User: The target is a DUF732 domain-containing protein from Actinomycetes, and the binder is an 82-residue minibinder.
Target sequence: MRRHATTVAVLLAAGLALAGCSNSSDTADAKPSPSKTVDKKETFLTAARAAGFKSWIEKPPSDDELADFPSEWCTALNEGHSVDWLFNEGGLYPYGTDWGTKKPEAYQLLVMGVKVYCPKHEGQVKEELRATGEY
Starting binder sequence: NAELALYSEEMFQRIMDILKAAIGRNPSLIDIFIRFYESLLAQAEQDEGEDSEEVRKARRKMLRRILRVLRMIREDLRAAQQ

Backbone model:
């Protein structure tokens, strides 16, 4: 690793790795513990699978990796970020190592996720997507 | 949860600011950073250590997100060379 750039990246990444070492106990008390949380994840995944995206026919995402996106989209939208930022500098375009999504499919998926997880942002997201001419 | 704070939106933005500044000064670092974070993600995906599932999931999500941005930057750099 190079000293300046990689040392900074190592320090930031070391924070991620150190989090692994400092886990002292079960801190999942923030996890809601009736089925309400499961309802959002399953609602989103059901809608996403029902869309029939051609990009997922040969290499579909796992449920766990796919379900990670709506909460991250909502967090970034709560911080005031645009859809364009989410899908570019925000690193929240829906693809992974072995799977991908075409832009029209990603727009539909984003609206599905926002509608389920953070509906207060649905109007903003749809308006931004309509402005692109592709929604 | 102090461990989950390492995977916050703010931390993501700080990490990306530092990486982008370094790449701006030396674009050849992009491939080094991608390989470095790919190695960390591979380790995190095999990690069955002491961390809770919530923390391990947050780590994988952050690493995947950083890689998406770095790969976008690499594609932009490649396009600028054409």
């Amino acid at each position: 690793m190079r000293r300046h750039a990689t040392t900074v990246a190592v320090l930031l990444a070391a924070g991620l790795a150190l989090a692994g070492c400092s886990n002292s106990s079960d801190t999942a008390d923030a996890k809601p513990s009736p089925s309400k949380t499961v309802d959002k994840k399953e609602t989103f995944l059901t809608a996403a699978r029902a869309a029939g995206f051609k990009s997922w026919i040969e290499k579909p995402p796992s449920d766990d990796e796919l379900a990670d996106f709506p909460s991250e989209w909502c967090t970034a939208l709560n911080e005031g970020h645009s859809v364009d930022w989410l899908f570019n500098e925000g690193g929240l375009y829906p693809y992974g190592t072995d799977w991908g999504t075409k832009k029209p499919e990603a727009y539909q998926l984003l609206v599905m996720g926002v509608k389920v997880y953070c509906p207060k942002h649905e109007g903003q997201v749809k308006e931004e997507l309509r402005a692109t001419g592709e929604y | 949860n102090a461990e989950l704070a390492l995977y916050s939106e703010e931390m993501f933005q700080r990490i990306m600011d530092i990486l982008k500044a370094a790449i701006g000064r030396n674009p050849s670092l992009i491939d080094i950073f991608i390989r470095f974070y790919e190695s960390l993600l591979a380790q995190a995906e095999q990690d069955e250590g002491e961390d809770s599932e919530e923390v391990r999931k947050a780590r994988r999500k952050m690493l995947r997100r950083i890689l998406r941005v770095l790969r976008m930057i690499r594609e932009d750099l490649r396009a600028a060379q054409q």
The complexes here are computed models, and every effect on binding is a prediction from them, not a measurement. The starting binder is the first template. Take Y37H on helix 2: what does the tyrosine do, and what happens when it becomes histidine?

Advisor: In the template, the binder's Tyr37 only grazes the target's Ala9 and Ala13. The substitution exchanges a large aromatic ring for a smaller, more polar one. Y37H is predicted to improve binding, so it is carried forward into the template. Yet His37 makes no steady contact with the target, and the modelled pose shifts. The contacts don't show where the gain comes from.

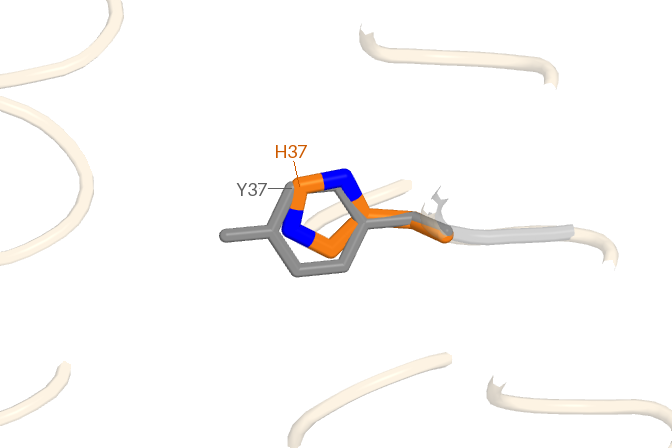
Y37H on the binder, with the old side chain in gray and the new one in orange; no target residue, which would be blue, is close enough to be drawn. Throughout, dashed lines are the polar contacts of just the one model drawn; the text follows the consensus of the predictions, so the two can differ.

User: Next is a pair, A5W/M72Q. What are those two positions doing beforehand?

Advisor: Ala5, on helix 1, has no steady contact with the target. Met72, on helix 3, lies against the target's Asn88. With both substitutions in place, predicted binding is reduced, and the template stays as it was. Trp5 still finds no steady partner, while Gln72 merely brushes Asn88. Losing the methionine's packing may contribute, but the trial can't separate the two changes.

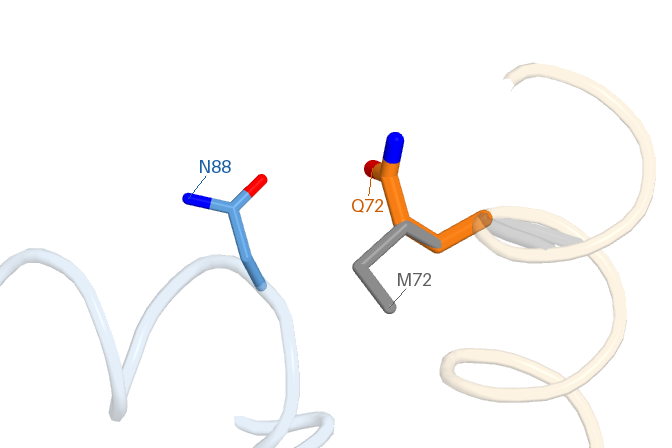
M72Q beside the target's Asn88.

User: What about E45D/V69I? Both look conservative.

Advisor: They are: each keeps the character of the side chain and alters its size by one carbon. Glu45, on helix 2, touches nothing steadily. Val69, on helix 3, skims the target's Asn88, Glu89, Gly90 and Gly91. The pair comes out behind in the prediction and is not kept. Asp45 remains without a contact, and Ile69 now packs on Gly91. The backbone of the binder's Arg68 gains a hydrogen bond to Tyr95, but Phe12 loses its packing on Gly90. Perhaps the bulkier Ile69 disturbs a close fit, though E45D could also play a part.

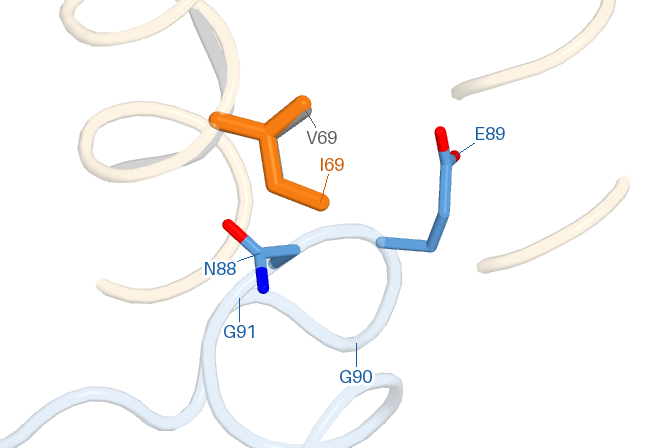
V69I near the target's Asn88, Glu89, Gly90 and Gly91.

User: Now K61E/M72R, both on helix 3. What is at stake?

Advisor: Lys61 packs on the target's Asp68 and Glu72 and forms a salt bridge with Glu72. Met72 packs on Asn88. One substitution reverses a charge; the other puts a positive charge where there was none. Predicted binding is reduced by a large margin, and the template is unchanged. The model of this variant is too uncertain for its contacts to be read. A likely factor is that Glu61 would face two target acids with a charge like their own, but M72R is not ruled out.

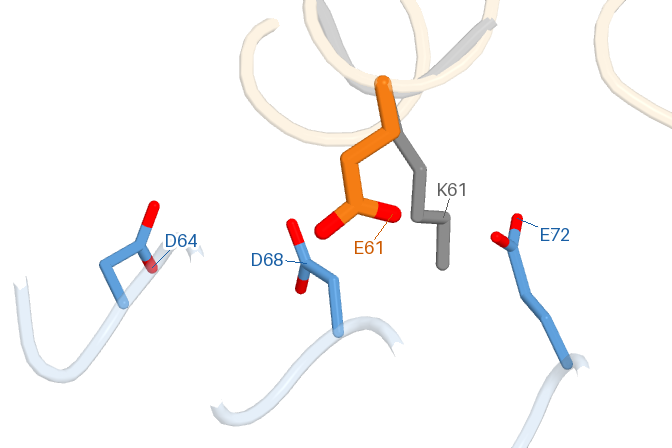
K61E placed in the earlier design's pose, near the target's Asp64, Asp68 and Glu72.

User: Try Y7E/D76K. Do those residues touch the target?

Advisor: Not steadily, in the current template. Tyr7 is on helix 1 and Asp76 is near the end of helix 3. Together the substitutions are predicted to improve binding, and both enter the template. Glu7 still has no steady contact, whereas Lys76 lightly touches the target's Glu89. Opposite charges there may help, but the two changes were made together, so neither can claim the gain.

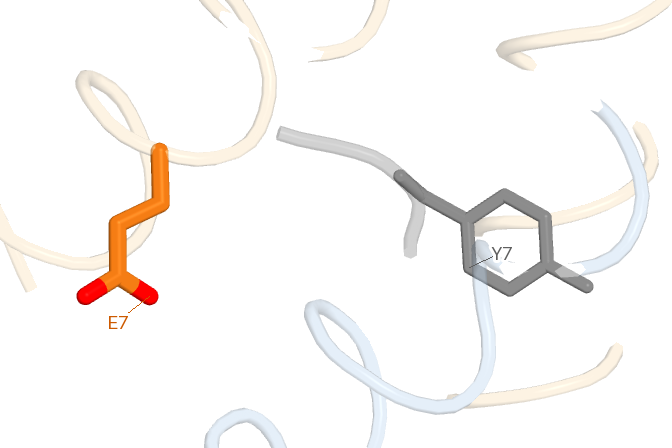
Y7E on helix 1, with no target residue close enough to be drawn.

User: E9K reverses a charge on helix 1. What surrounds Glu9?

Advisor: It makes light contact with the target's Thr75, Ala76, His81 and Trp85. The lysine version comes out ahead in the prediction, and E9K joins the template. Lys9 forms a salt bridge with Glu79, and elsewhere Lys61 gains one with Glu72. In exchange, Phe12 no longer packs on Gly90, and Gln13 loses a hydrogen bond to His81. The simplest inference is that a positive charge suits the neighborhood of Glu79 better than a negative one.

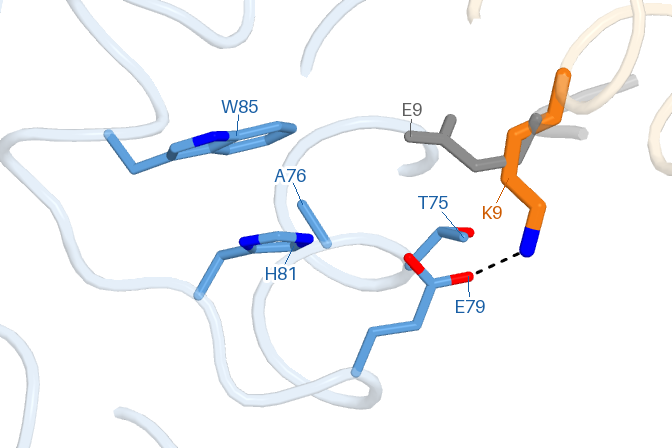
E9K near the target's Thr75, Ala76, Glu79, His81 and Trp85.

User: K20E goes the other way, from positive to negative. What does Lys20 hold?

Advisor: Lys20, on helix 1, has a salt bridge with the target's Glu89. Even so, predicted binding is essentially unchanged when it becomes glutamate, and the template keeps its lysine. Glu20 has no steady contact, as expected next to another acid. Meanwhile, Lys57 trades its salt bridge with Asp68 for one with Asp64. The Lys20 bridge may simply contribute little overall.

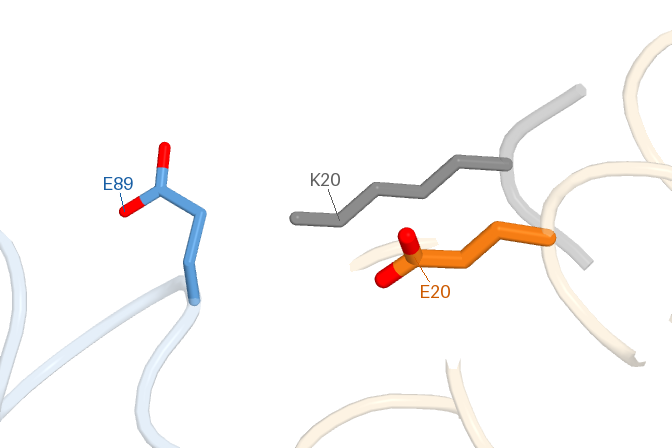
K20E near the target's Glu89.

User: How does K9N/M72R look from the template's side?

Advisor: Lys9 holds its salt bridge with Glu79, and Met72 packs on Asn88 and Glu89. The pair is predicted to impair binding severely, so neither substitution is kept. That is not obvious from the contacts: Asn9 packs on Glu79 and hydrogen-bonds to it, and Arg72 hydrogen-bonds to Asn88. Ala5 also gains packing on Thr75, Leu6 on Glu79 and Phe12 on Gly90. These additions don't explain the drop, and the trial doesn't show which substitution is responsible.

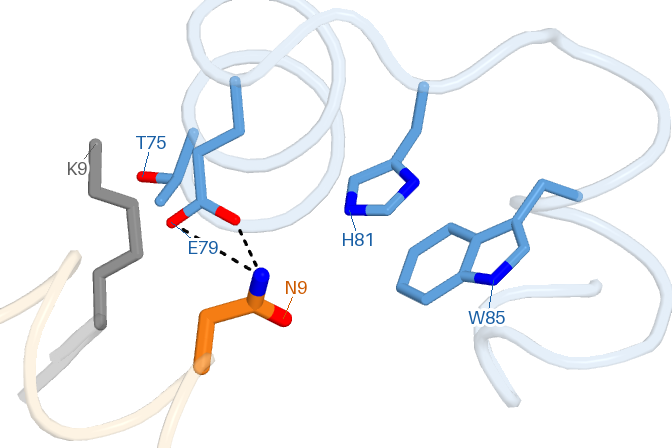
K9N near the target's Thr75, Glu79, His81 and Trp85.

User: And K57E/R59K, at the start of helix 3?

Advisor: Lys57 makes a salt bridge with the target's Asp68, while Arg59 packs on Leu16. With both changed, the prediction falls far behind the template, which stands. Glu57 now sits close to Asp68 with the same charge. Lys59 still packs on Leu16 and reaches Leu18 as well. Lys61 switches its salt bridge from Glu72 to Asp68, Arg64 loses both its packing on Glu65 and its salt bridge with it, and the backbone of Arg68 gains a hydrogen bond to Tyr95. Repulsion between Glu57 and Asp68 is a reasonable suspect, though R59K was never tried alone.

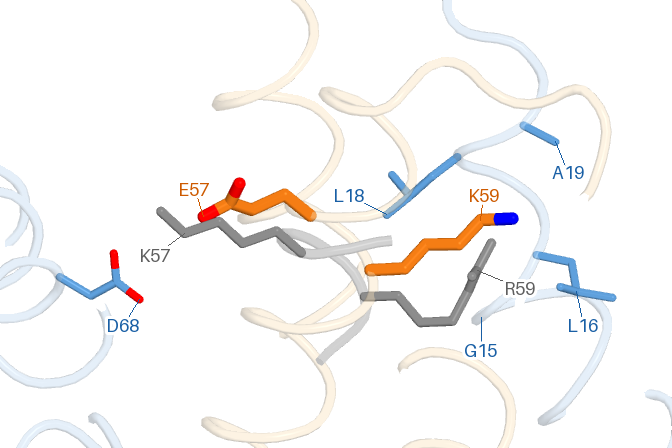
R59K and K57E near the target's Gly15, Leu16, Leu18, Ala19 and Asp68.

User: R68P is a single change in the middle of helix 3. What does Arg68 do?

Advisor: A good deal. It packs on the target's Phe69, Gly91 and Tyr95, and its side chain hydrogen-bonds to the backbone of Gly91 and Tyr95. Replacing it with proline is predicted to impair binding by a large margin, and the template keeps Arg68. No reliable pose comes with the variant, so its new contacts can't be described. Proline can't make the arginine's hydrogen bonds and tends to disrupt a helix, which probably accounts for the loss.

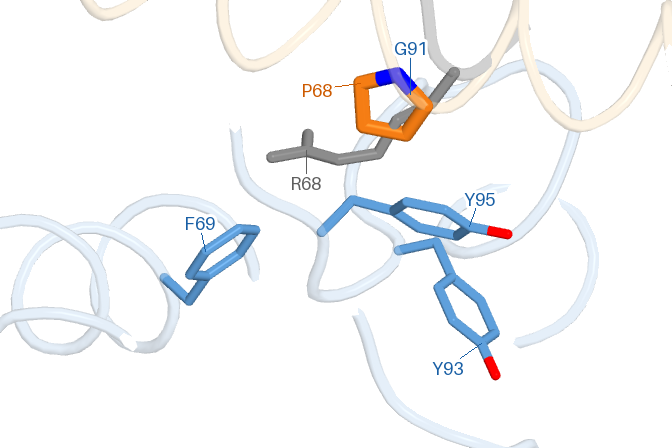
R68P near the target's Phe69, Gly91, Tyr93 and Tyr95.

User: L41F puts a larger, aromatic side chain on helix 2. Is there much contact to begin with?

Advisor: Very little: Leu41 just grazes the target's Thr97. Predicted binding is reduced with phenylalanine, and the substitution is dropped. Phe41 touches Thr97 as lightly as leucine did, while the pose shifts. The contacts give no clear cause.

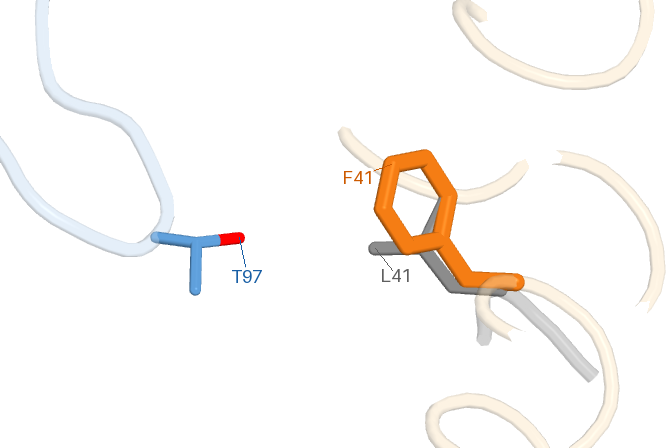
L41F near the target's Thr97.

User: S52A lies in a loop. Does the serine's hydroxyl matter?

Advisor: Ser52 has only a fleeting contact with the target's Asn23. Without the hydroxyl, predicted binding stays about level, and the template keeps serine. Ala52 has no steady contact. So slight a touch was probably worth little.

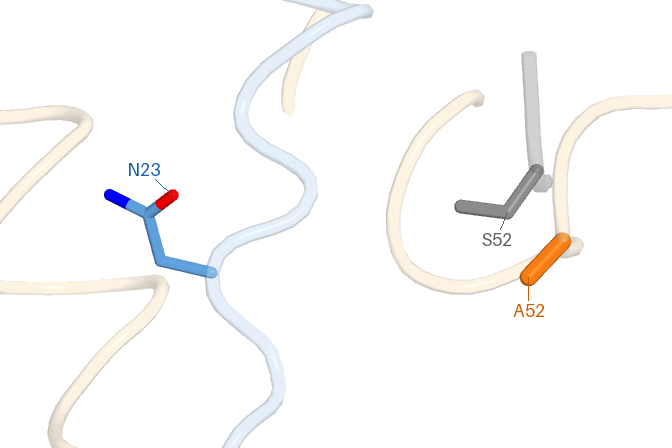
S52A near the target's Asn23.

User: F36T removes a big aromatic ring from helix 2. What does the ring pack on?

Advisor: Phe36 packs on the target's Val8 and Leu12. Despite that, the threonine variant is predicted to bind about as well as the template, which is retained. Thr36 makes no steady contact, but Met62 on helix 3 now packs on Leu18. That new hydrophobic contact may offset the lost one.

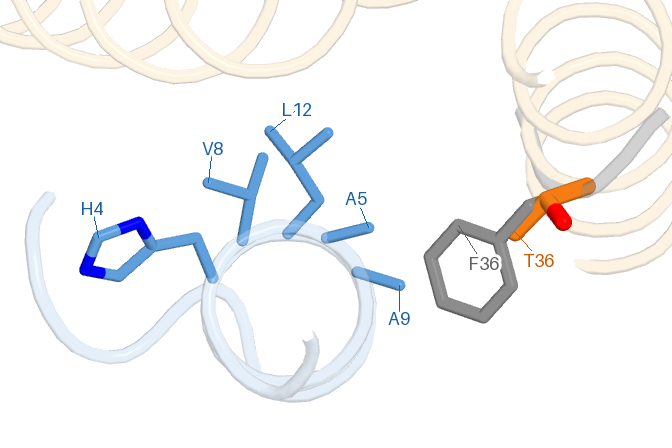
F36T near the target's His4, Ala5, Val8, Ala9 and Leu12.

User: I18S also swaps a greasy side chain for a small polar one, this time on helix 1. What is Ile18 touching?

Advisor: It packs on the target's Leu11. The prediction shows no clear change with serine, so the template stays put. Ser18 loses the contact and the pose shifts. Perhaps the Leu11 contact adds little by itself.

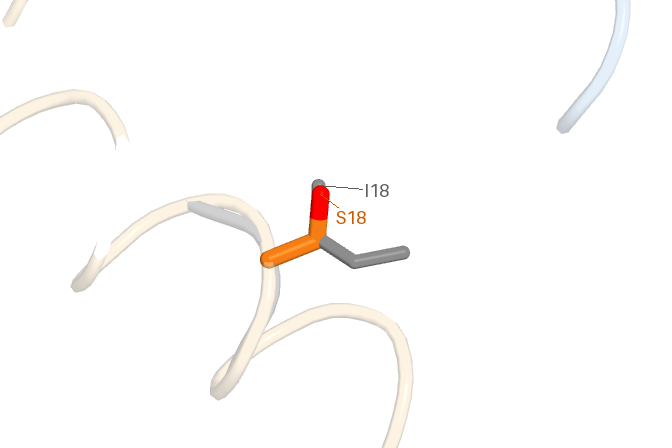
I18S on helix 1, with no target residue close enough to be drawn.

User: L40R is more drastic, placing a charge on helix 2. What does Leu40 contribute?

Advisor: Leu40 packs on the target's Leu12. Swapping in arginine leaves predicted binding much the same, and the template retains leucine. Arg40 makes no steady contact with the target. Since it finds no acidic partner, its charge brings no visible benefit, and the lost packing seems to cost little.

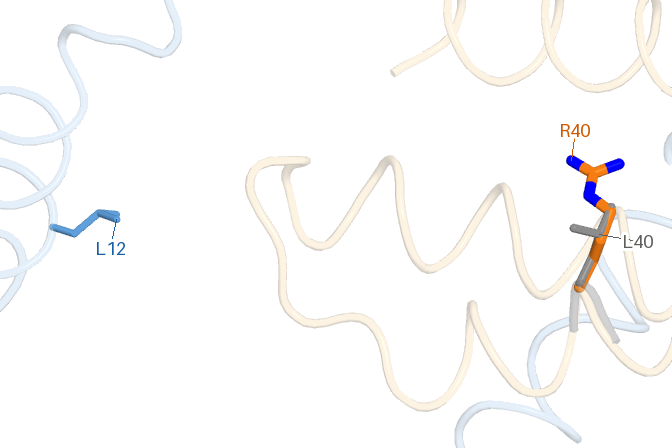
L40R near the target's Leu12.

User: Back to position 9 with K9H. What would histidine replace?

Advisor: It would replace the lysine that forms the salt bridge with the target's Glu79. Predicted binding is on a par with the template, so Lys9 remains. His9 gives up that bridge but packs on Thr75, Ala76 and Trp85 and hydrogen-bonds to His81. Leu6 also gains packing on Glu79, and Phe12 on Gly90. These contacts may compensate for the missing bridge.

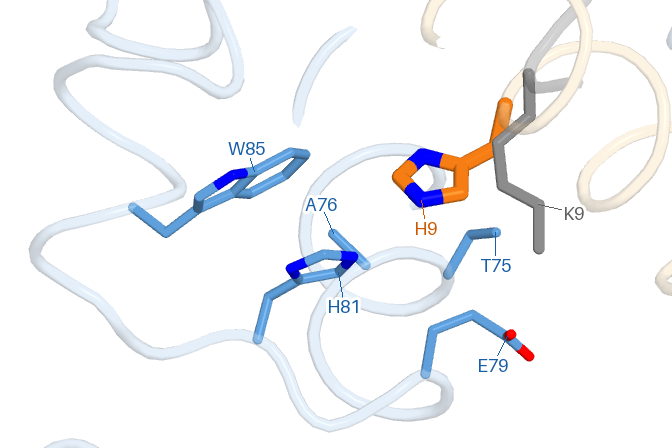
K9H near the target's Thr75, Ala76, Glu79, His81 and Trp85.

User: Which design is the overall best, and what does this target want from a binder?

Advisor: The best design carries Y7E, E9K, Y37H and D76K, and its predicted improvement over the starting binder is large.
Final binder sequence: NAELALESKEMFQRIMDILKAAIGRNPSLIDIFIRFHESLLAQAEQDEGEDSEEVRKARRKMLRRILRVLRMIREKLRAAQQ

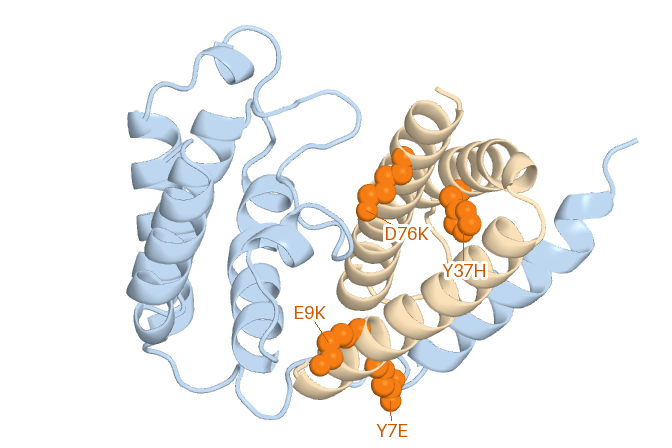
The final complex, with the target in pale blue, the binder in pale orange and the side chains that differ from the start as orange spheres.

Advisor: The predictions favor a positively charged helix 3. Its Lys57, Lys61, Arg64 and Arg65 meet the target's Asp68, Glu72 and Glu65, so long basic side chains suit these positions. Avoid acids at 57 and 61: both came with large predicted losses, though each had a partner substitution. Arg68 is the clearest single requirement, because it grips the backbone of Gly91 and Tyr95; proline there is strongly disfavored.

At position 9, lysine is favored over glutamate, and histidine does about as well as lysine. Lys76 now bridges to Glu89, although its own share of the gain is unproven. Lys20 meets the same acid, yet glutamate is tolerated there.

Keeping Met72 is the cautious choice, since glutamine and arginine appeared only in pairs that fared worse. Extra bulk at 41 is disfavored, and at 69 it is suspect.

Ile18, Phe36 and Leu40 pack on the target's Leu11, Val8 and Leu12, but each tolerates a polar or charged replacement when changed alone. Whether they can all be replaced together is untested.